# Fitting a nanobody to a mixed helical surface

How do you cover a helical surface where oily side chains lie beside charged ones? A binder has to bury carbon without stranding polar groups away from water. Our target is an HTH tetR-type domain-containing protein from Streptomyces.

Target sequence: MPKKVDHEARRQEISEALWRIASTRGLDGASLRDVAAEAGISLGRLQHYFRTKDEMLVFALRYINRLAADRIRARIEALAEGPTPREVLRACLSGMLPLDDRSRVGLLVGAAYYARAVHDEALRAEAENGIPQLRAFFADQLRLAADRGELPPERATEDEAMLLISTADGLATYVLLGVHDPETALRLLDLQLANLFGVEGMEGADAVGRASSASAAASPGRVPSVLVGDRSASSASVGNGPAPAAERA

Starting nanobody: AVQLQASGGGFVQPGGSLRLSCAASGFIEDLIYMGWFRQAPGKEREFVSAIFLRSGSTYYADSVKGRFTISRDNSKNTVYLQMNSLRAEDTATYYCAARGIGYGLSLKFNSYWGQGTQVTVSS

Predicted structure:
């Protein structure tokens, strides 16, 4: 029996055509007709999959974020020989940088989405803010690192986690604006991690001094909050962090 | 979404053993690691153990090293905590937790929690 057309694969092909147009001419140059031509299909066939440009944009953004999530999971998997918290953080943070053409396009499509969403409540309603959960995950890695003596316990905080996220976002933006290249962004990210964790490249007493303030003999209650989320354990709702039973329950 | 179902708690004498189970269901492809936390009455919740689901790398709180062993059965999407040489201070509600990287209109780091299961170690 002949196979039915795979609608998901077709939507993905159309999304990739949109990405090629967006990366060269911006999203304003990406009409449904233009995307159909780039994908090698008729406008009518494209409209079978996406009735509006906004539907196409939303799907394309979800698809590229799926690919990004898969890539970050694969980077963590490649650390299979017992990854350190610093290595896990670096894998996640570098995955947020536009280090290749696909991740660069994802950031550009995301920016176009947000520019449209400012004036479109339906698009805004689809937004979900994952930053609190990412902050909690990074804070948990910092606490695990502090328990291992790899940074000072007083720096294993959600604020330091938020600074890491903010730095990655800023570095990514400046790659997109041509202020620095991707290699410079990665080097500056590594500099920030080195300043936080102490550096083997800063060998000698100074690097040891920073690491010693993160001594594993730090205060009792060094529970790695990274695996829990650092929220009260309310039986509560979605939206503001980890599952209800995670925090303080 | 991912659902976690924890089981295997109970009453045991000091020196005894228990095995906790946590089964994950739903959209489990996003999960990176699963683990166990515990909370005794009047105390803050504390980390017990975690395992990276693909690599098998394991982590333990100092208080349980050498006594507890975390393991996984990927065919059942289940993580186990074998608790040996139990002590009175191990008495707590034990919670299964998982972390995943999902997606939507942005990347999402998701945290999932099972219901607690009681472990009581007493003479």
């Amino acid at each position: 029996m002949p196979k039915k057309v795979d609608h998901e694969a077709r939507r993905q092909e159309i999304s990739e055509a949109l990405w090629r147009i967006a990366s060269t001419r911006g999203l304003d140059g990406a009409s449904l007709r233009d995307v159909a031509a780039e994908a090698g299909i008729s406008l009518g066939r494209l409209q079978h999959y996406f009735r509006t440009k906004d539907e196409m944009l939303v799907f394309a953004l979800r698809y590229i974020n799926r690919l990004a999530a898969d890539r970050i999971r694969a980077r963590i998997e490649a650390l299979a020989e017992g990854p350190t918290p610093r290595e896990v953080l670096r894998a996640c943070l570098s995955g947020m940088l536009p280090l290749d053409d696909r991740s660069r396009v994802g950031l550009l499509v995301g920016a176009a989405y947000y520019a449209r969403a400012v004036h479109d409540e339906a698009l805004r309603a689809e937004a979900e803010n994952g930053i609190p959960q990412l902050r909690a995950f990074f804070a948990d890695q910092l606490r695990l690192a502090a328990d291992r003596g790899e940074l000072p316990p007083e720096r294993a905080t959600e604020d330091e986690a938020m600074l890491l996220i903010s730095t990655a976002d800023g570095l990514a933006t400046y790659v997109l604006l041509g202020v620095h290249d991707p290699e410079t962004a990665l080097r500056l990210l590594d500099l920030q991690l080195a300043n936080l964790f102490g550096v083997e490249g800063m060998e000698g007493a100074d690097a040891v001094g920073r690491a010693s303030s993160a001594s594993a003999a730090a205060s009792p209650g060094r529970v790695p909050s990274v695996l829990v989320g650092d929220r009260s354990a309310s039986s509560a709702s979605v939206g503001n962090g980890p599952a209800p039973a995670a925090e303080r329950a | 979404a991912v659902q976690l179902q924890a089981s295997g708690g109970g009453f045991v004498q000091p020196g005894g053993s228990l095995r906790l189970s946590c089964a994950a269901s739903g959209f489990i492809e996003d999960l990176i690691y699963m683990g166990w936390f515990r909370q005794a009455p009047g105390k803050e919740r504390e980390f017990v153990s975690a395992i990276f689901l693909r690599s098998g790398s394991t982590y333990y709180a100092d208080s349980v090293k050498g006594r507890f062993t975390i393991s996984r059965d990927n065919s059942k999407n289940t993580v186990y905590l074998q608790m040996n040489s139990l002590r009175a201070e191990d008495t707590a509600t034990y919670y299964c937790a998982a972390r995943g990287i999902g997606y939507g209109l942005s990347l999402k780091f998701n945290s999932y929690w099972g219901q607690g299961t009681q472990v009581t170690v007493s003479s």

Every structure and outcome here is computed, with rankings reflecting predicted interfaces rather than measured affinities. Numbering is sequential along each chain, not an antibody scheme. Each mutant is built from, and compared with, the incumbent, our best nanobody so far.

## 1. Positions 33, 55 and 101

We begin with p.Tyr33Phe, p.Ser55Gly and p.Ile101Leu, which rank lower, so the starting design stays. In the binder's CDR3 loop, Leu101 keeps isoleucine's packing against target Ala69 and Ile72 and its backbone hydrogen bond to target Arg73. Binder Phe33 still meets target Leu227, and position 55 remains peripheral. The pose shifts, but the contacts don't explain the loss.

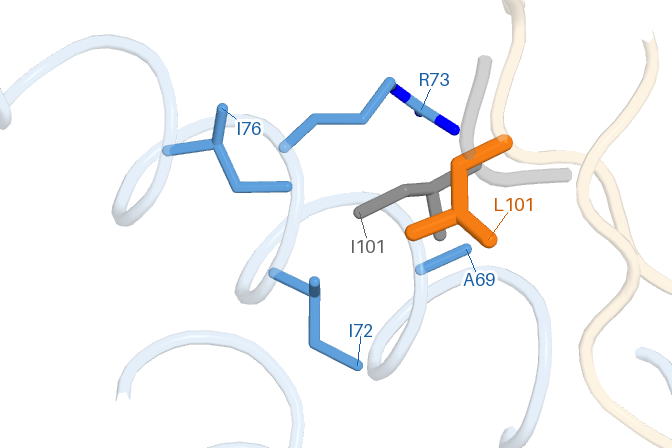
Here is p.Ile101Leu, old side chain gray and new orange, with target Ala69, Ile72, Arg73 and Ile76 in blue. These views use one predicted model apiece and draw its polar contacts as dashes; only those that persist from model to model count as bonds in the text.

## 2. Positions 101, 105 and 106

Together, p.Ile101Asp, p.Leu105Asp and p.Ser106Thr give a large predicted loss. No reliable pose emerges, so consider the incumbent: its Ile101 covers target Ala69 and Ile72, while its Leu105 nestles against target Val58, Leu61 and Tyr113. Burying carboxylates on these nonpolar patches is probably costly.

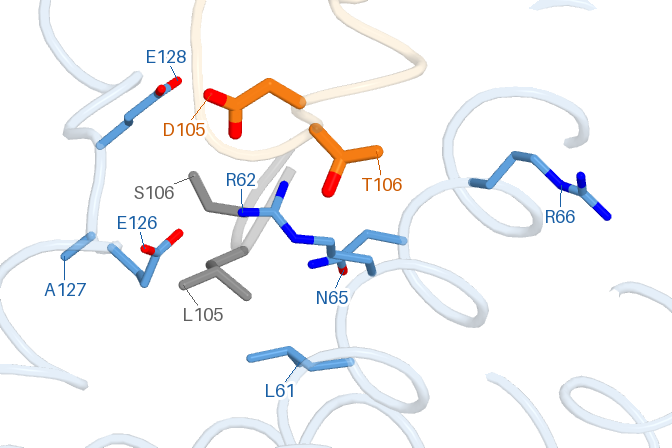
Laid onto the incumbent's pose, p.Leu105Asp and p.Ser106Thr appear with target Leu61, Asn65 and Glu128.

## 3. Positions 52, 99 and 103

Combining p.Phe52Tyr, p.Arg99Glu and p.Tyr103Phe is expected to hurt. The incumbent's Arg99 forms a salt bridge with target Asp140, which glutamate could repel. That remains an inference, since the mutant's placement is uncertain and two contacting rings change too.

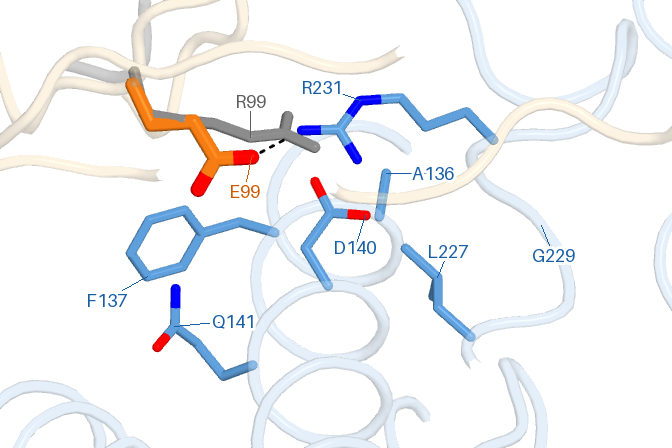
We see p.Arg99Glu with target Phe137 and Asp140.

## 4. Positions 54, 99 and 108

With p.Arg54Asp, p.Arg99Tyr and p.Lys108Tyr, the design ranks far lower. Aspartate might suit nearby target Arg73 better than arginine does, but the tyrosines cannot reproduce the salt bridges to target Asp140 and Glu128. We have no dependable pose for checking that trade.

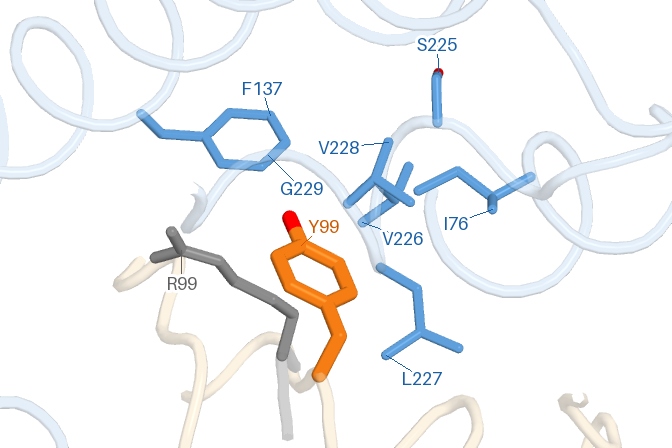
This view shows p.Arg99Tyr with target Ile76 and Phe137.

## 5. Positions 30, 32 and 53

Next come p.Asp30Ser, p.Ile32Val and p.Leu53Trp, a predicted gain, and all three carry forward. In CDR1, Ser30 gives up a salt bridge to target Arg73, while the smaller Val32 still rests on target Ile76. The binder shifts, and its Glu29 gains a backbone hydrogen bond to target Arg73. Position 53 makes no steady contact before or after. Reseating may be the benefit, but we can't credit one mutation.

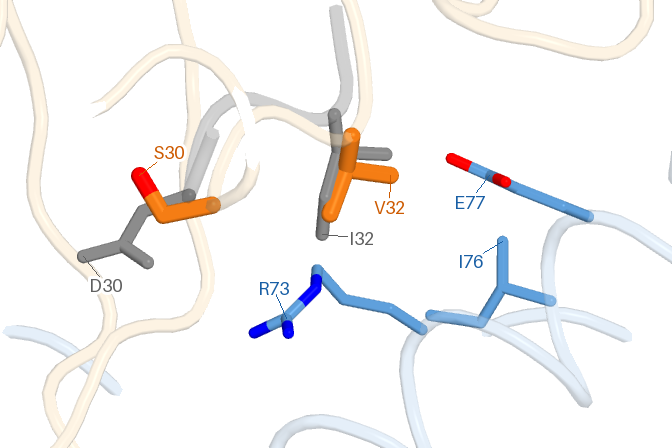
Target Arg73, Ile76 and Glu77 accompany p.Ile32Val and p.Asp30Ser.

## 6. Positions 52, 99 and 106

The mutant carrying p.Phe52Tyr, p.Arg99Phe and p.Ser106Gly ranks far higher and becomes the incumbent. In CDR2, Tyr52 keeps a ring against target Ile76 and Pro83 and adds a hydrogen bond to the Ile76 backbone. Binder Phe99 gives up the salt bridge to target Asp140 and lies against nonpolar target Ile76, Val88 and Phe137. Position 106 stays marginal. The new bond and the packing could each contribute, though the pose also moves.

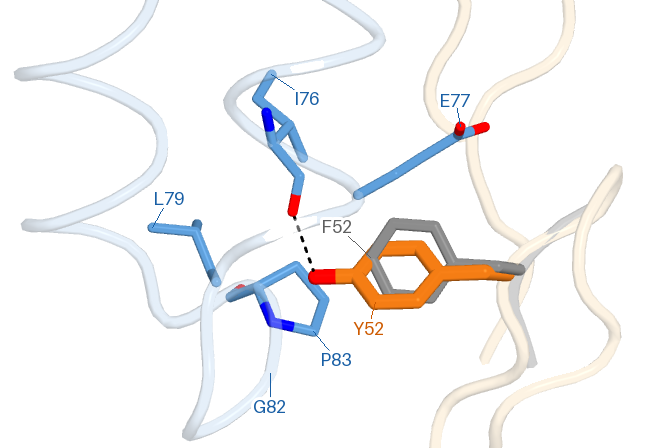
With the old binder laid onto the new pose, p.Phe52Tyr appears beside target Ile76, Glu77 and Pro83.

## 7. Positions 52, 105 and 106

Now take p.Tyr52Leu, p.Leu105Tyr and p.Gly106Asn: a large predicted loss. Binder Leu52 loses the hydrogen bond and retains only target Glu77. Binder Tyr105 hydrogen-bonds to target Glu126 but leaves target Leu61, Arg62 and Tyr113, suggesting that its ring fits leucine's niche poorly. The new asparagine touches target Gly130.

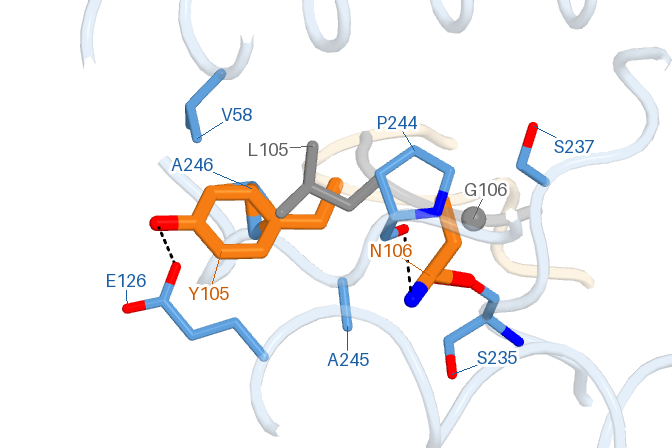
Here p.Leu105Tyr and p.Gly106Asn appear with target Val58 and Glu126, the old binder overlaid on the new pose.

## 8. Positions 33, 52 and 110

The combination p.Tyr33Arg, p.Tyr52Leu and p.Asn110Gly ranks lower. Both binder tyrosines lean on target Pro83 in the incumbent, and neither replacement does. Glycine also drops the hydrogen bond to target Gln133. Aromatic rings pack well against proline, so removing both may matter.

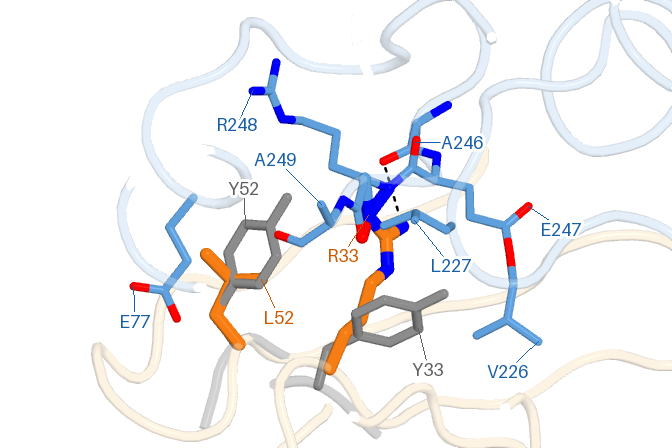
Target Glu77, Val226 and Leu227 accompany p.Tyr52Leu and p.Tyr33Arg, with the old binder overlaid on the new pose.

## 9. Positions 28, 52 and 103

Introducing p.Ile28Thr, p.Tyr52Leu and p.Tyr103Phe is expected to hurt badly. Position 28 has no lasting contact either way, and binder Phe103 preserves the packing against target Asn65 and Arg66. Binder Leu52, however, merely grazes target Glu77. All three mutants with that leucine rank lower, making it the leading suspect, though it is never tested alone.

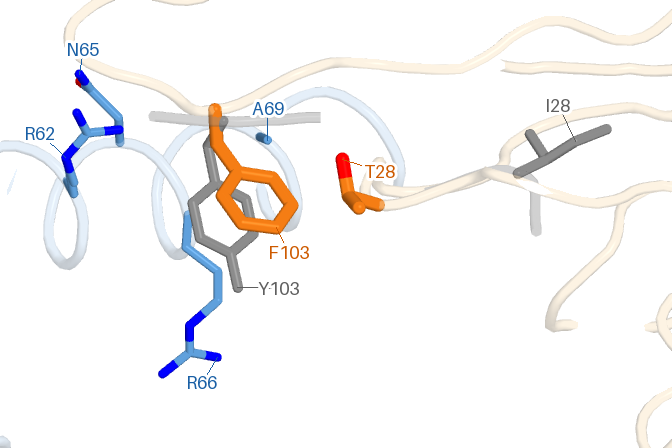
We see p.Tyr103Phe and p.Ile28Thr with target Asn65, Arg66 and Ala69.

## 10. Positions 106, 108 and 109

For p.Gly106Phe, p.Lys108Thr and p.Phe109Val, the predicted loss is large. The incumbent's Phe109 sits in a hydrophobic pocket formed by target Ile72, Cys92, Leu134, Phe137 and Phe138, and its Lys108 touches target Gln133. Valine probably underfills the pocket, and a ring at 106 might crowd the loop, but the mutant's pose is unresolved.

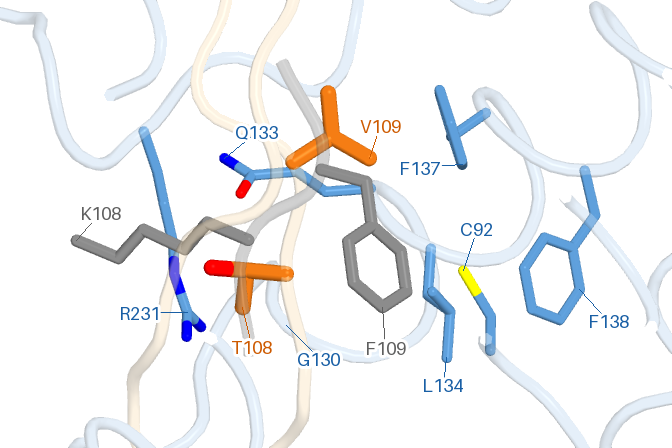
This close-up shows p.Phe109Val and p.Lys108Thr with target Cys92, Gln133, Leu134 and Phe137.

## 11. Positions 106, 110 and 112

After p.Gly106Ser, p.Asn110Asp and p.Tyr112Gly, the nanobody ranks much lower. Of the residues replaced, only Asn110 makes a firm contact, a hydrogen bond to target Gln133. Adding charge there, or removing a ring that might support CDR3, could be responsible. Without a trustworthy pose, we can't tell.

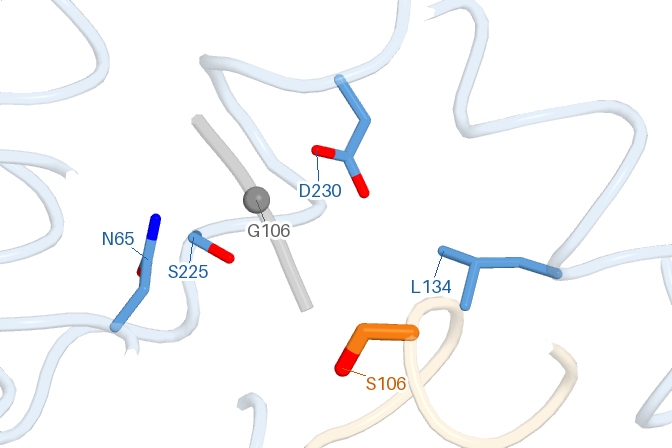
Placed on the incumbent's pose, p.Gly106Ser is shown with target Asn65 and Leu134.

## 12. Positions 105, 108 and 110

Consider p.Leu105His, p.Lys108Gln and p.Asn110Gly, which are expected to hurt substantially. Binder His105 rests on target Glu128, abandoning leucine's niche and the backbone hydrogen bond to target Asn65. The other two positions let go of target Gln133. Histidine may be too polar, or too flat, for that niche.

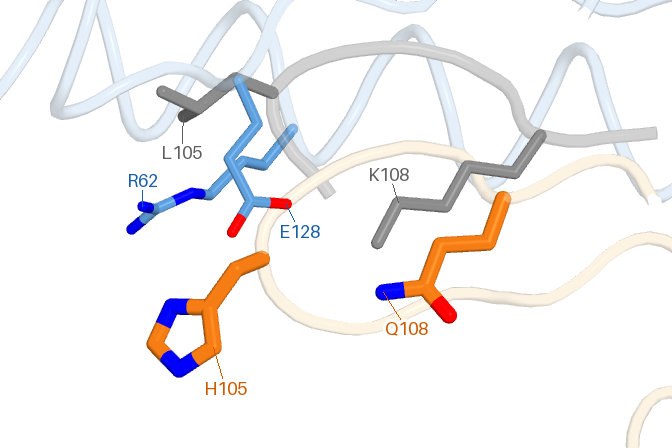
Target Arg62 and Glu128 accompany p.Leu105His and p.Lys108Gln, with the old binder laid onto the new pose.

## 13. Positions 33, 99 and 106

Together, p.Tyr33Asp, p.Phe99Arg and p.Gly106Ser are expected to help, giving us a new incumbent. Binder Asp33 loses the contact with target Pro83, the restored arginine still packs against target Val88 and Phe137, and the restored serine only brushes target Asn65. The advantage may lie in the shifted CDR2: its Tyr52 adds a hydrogen bond to the target Leu79 backbone, and its Arg54 and Ser55 gain backbone hydrogen bonds to target Glu77.

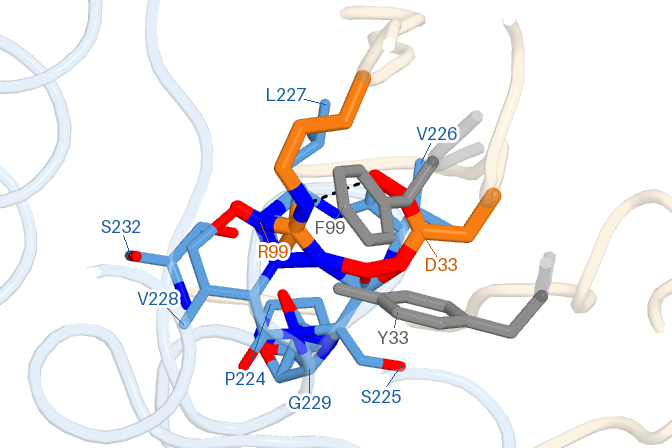
Here are p.Phe99Arg and p.Tyr33Asp with target Pro224, Val226 and Leu227.

## 14. Positions 33, 99 and 103

The set p.Asp33Ile, p.Arg99Tyr and p.Tyr103Phe brings a steep predicted loss. Binder Ile33 picks up target Pro224, Val226 and Leu227, binder Tyr99 trades target Val88 for Val226, and position 103 keeps its partners. Meanwhile, binder Tyr52 loses its hydrogen bond to target Ile76. The new contacts near the target's C-terminus may come at the main site's expense.

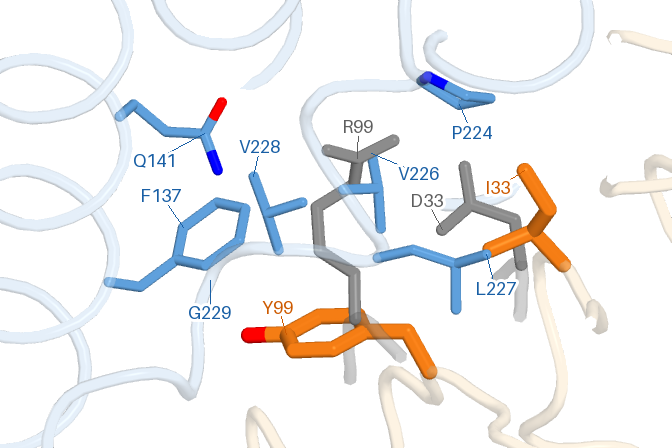
We see p.Arg99Tyr and p.Asp33Ile with target Phe137, Pro224, Val226 and Leu227.

## 15. Positions 33, 52 and 98

A mutant with p.Asp33Asn, p.Tyr52Asn and p.Ala98Leu ranks far lower. It cannot be placed reliably. Of these positions, only 52 steadily contacts the target in the incumbent, and asparagine probably lacks the reach and surface to replace tyrosine against target Ile76, Leu79 and Pro83. Extra bulk at 98 might also disturb CDR3.

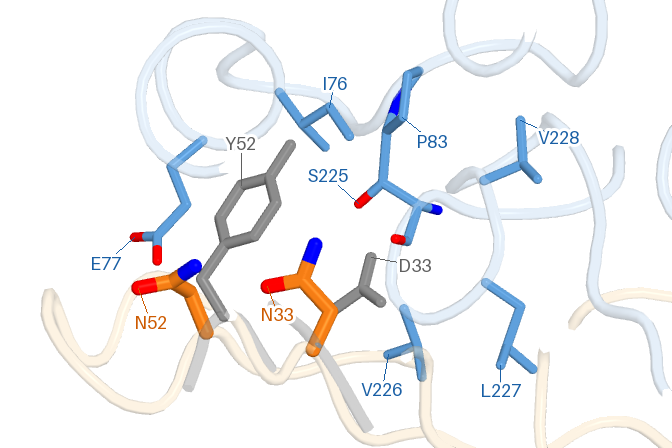
Laid onto the incumbent's pose, p.Tyr52Asn and p.Asp33Asn appear with target Ile76, Glu77 and Pro83.

## 16. Positions 97, 105 and 109

Making p.Ala97Ile, p.Leu105Tyr and p.Phe109Ile is expected to hurt greatly. Position 97 has no steady target contact in the incumbent. The other mutations put a larger side chain beside target Leu61 and a smaller, branched one beside target Phe138. Shape mismatch is plausible, although no convincing pose confirms it.

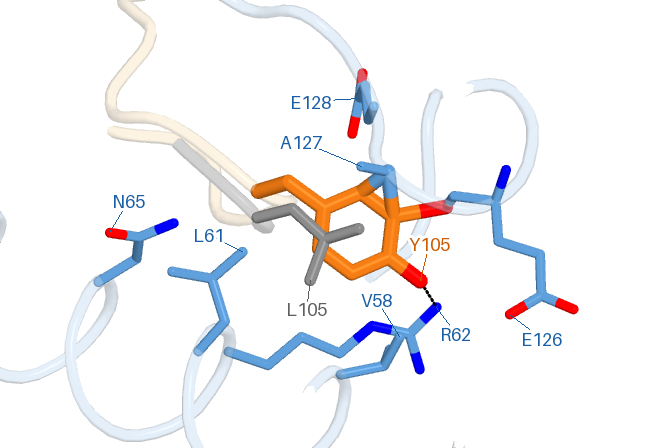
This view shows p.Leu105Tyr with target Val58, Leu61, Arg62 and Glu126.

## What this surface asks for

Mutant 13 is our best design overall, ranking far higher than the start. It carries p.Asp30Ser, p.Ile32Val, p.Tyr33Asp, p.Phe52Tyr and p.Leu53Trp, and its interface is predicted with confidence.

Final sequence: AVQLQASGGGFVQPGGSLRLSCAASGFIESLVDMGWFRQAPGKEREFVSAIYWRSGSTYYADSVKGRFTISRDNSKNTVYLQMNSLRAEDTATYYCAARGIGYGLSLKFNSYWGQGTQVTVSS

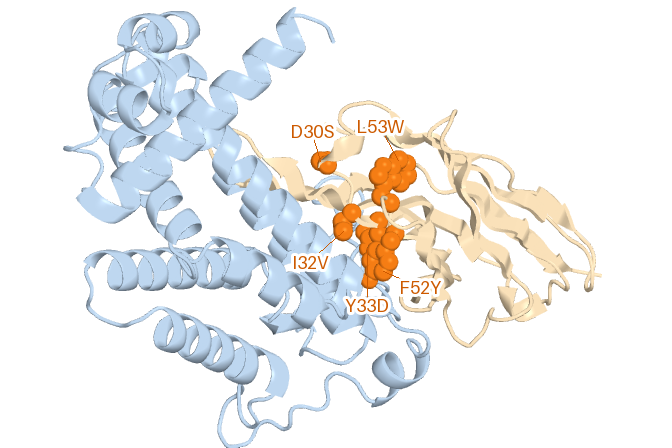
The whole complex shows the target in pale blue and the binder in pale orange, with side chains that differ from the start as orange spheres.

Because mutations always come in groups, our lessons are inferences. The predictions favor a CDR3 with well-fitted hydrophobic side chains: Ile101 and Leu107 against target Ala69 and Ile72, Leu105 beside target Val58 and Leu61, and Phe109 in the pocket around target Phe137 and Phe138. Around these, binder Tyr103 covers target Asn65 and Arg66, and binder Lys108 pairs with target Glu128.

They also favor tyrosine at binder position 52, where it both packs and hydrogen-bonds to the target backbone. At 99, arginine and phenylalanine each appear in improved designs, while tyrosine and glutamate appear only in losses. On these predictions, avoid charge at 101 and 105, polar rings at 105, and smaller, nonaromatic side chains at 52 and 109.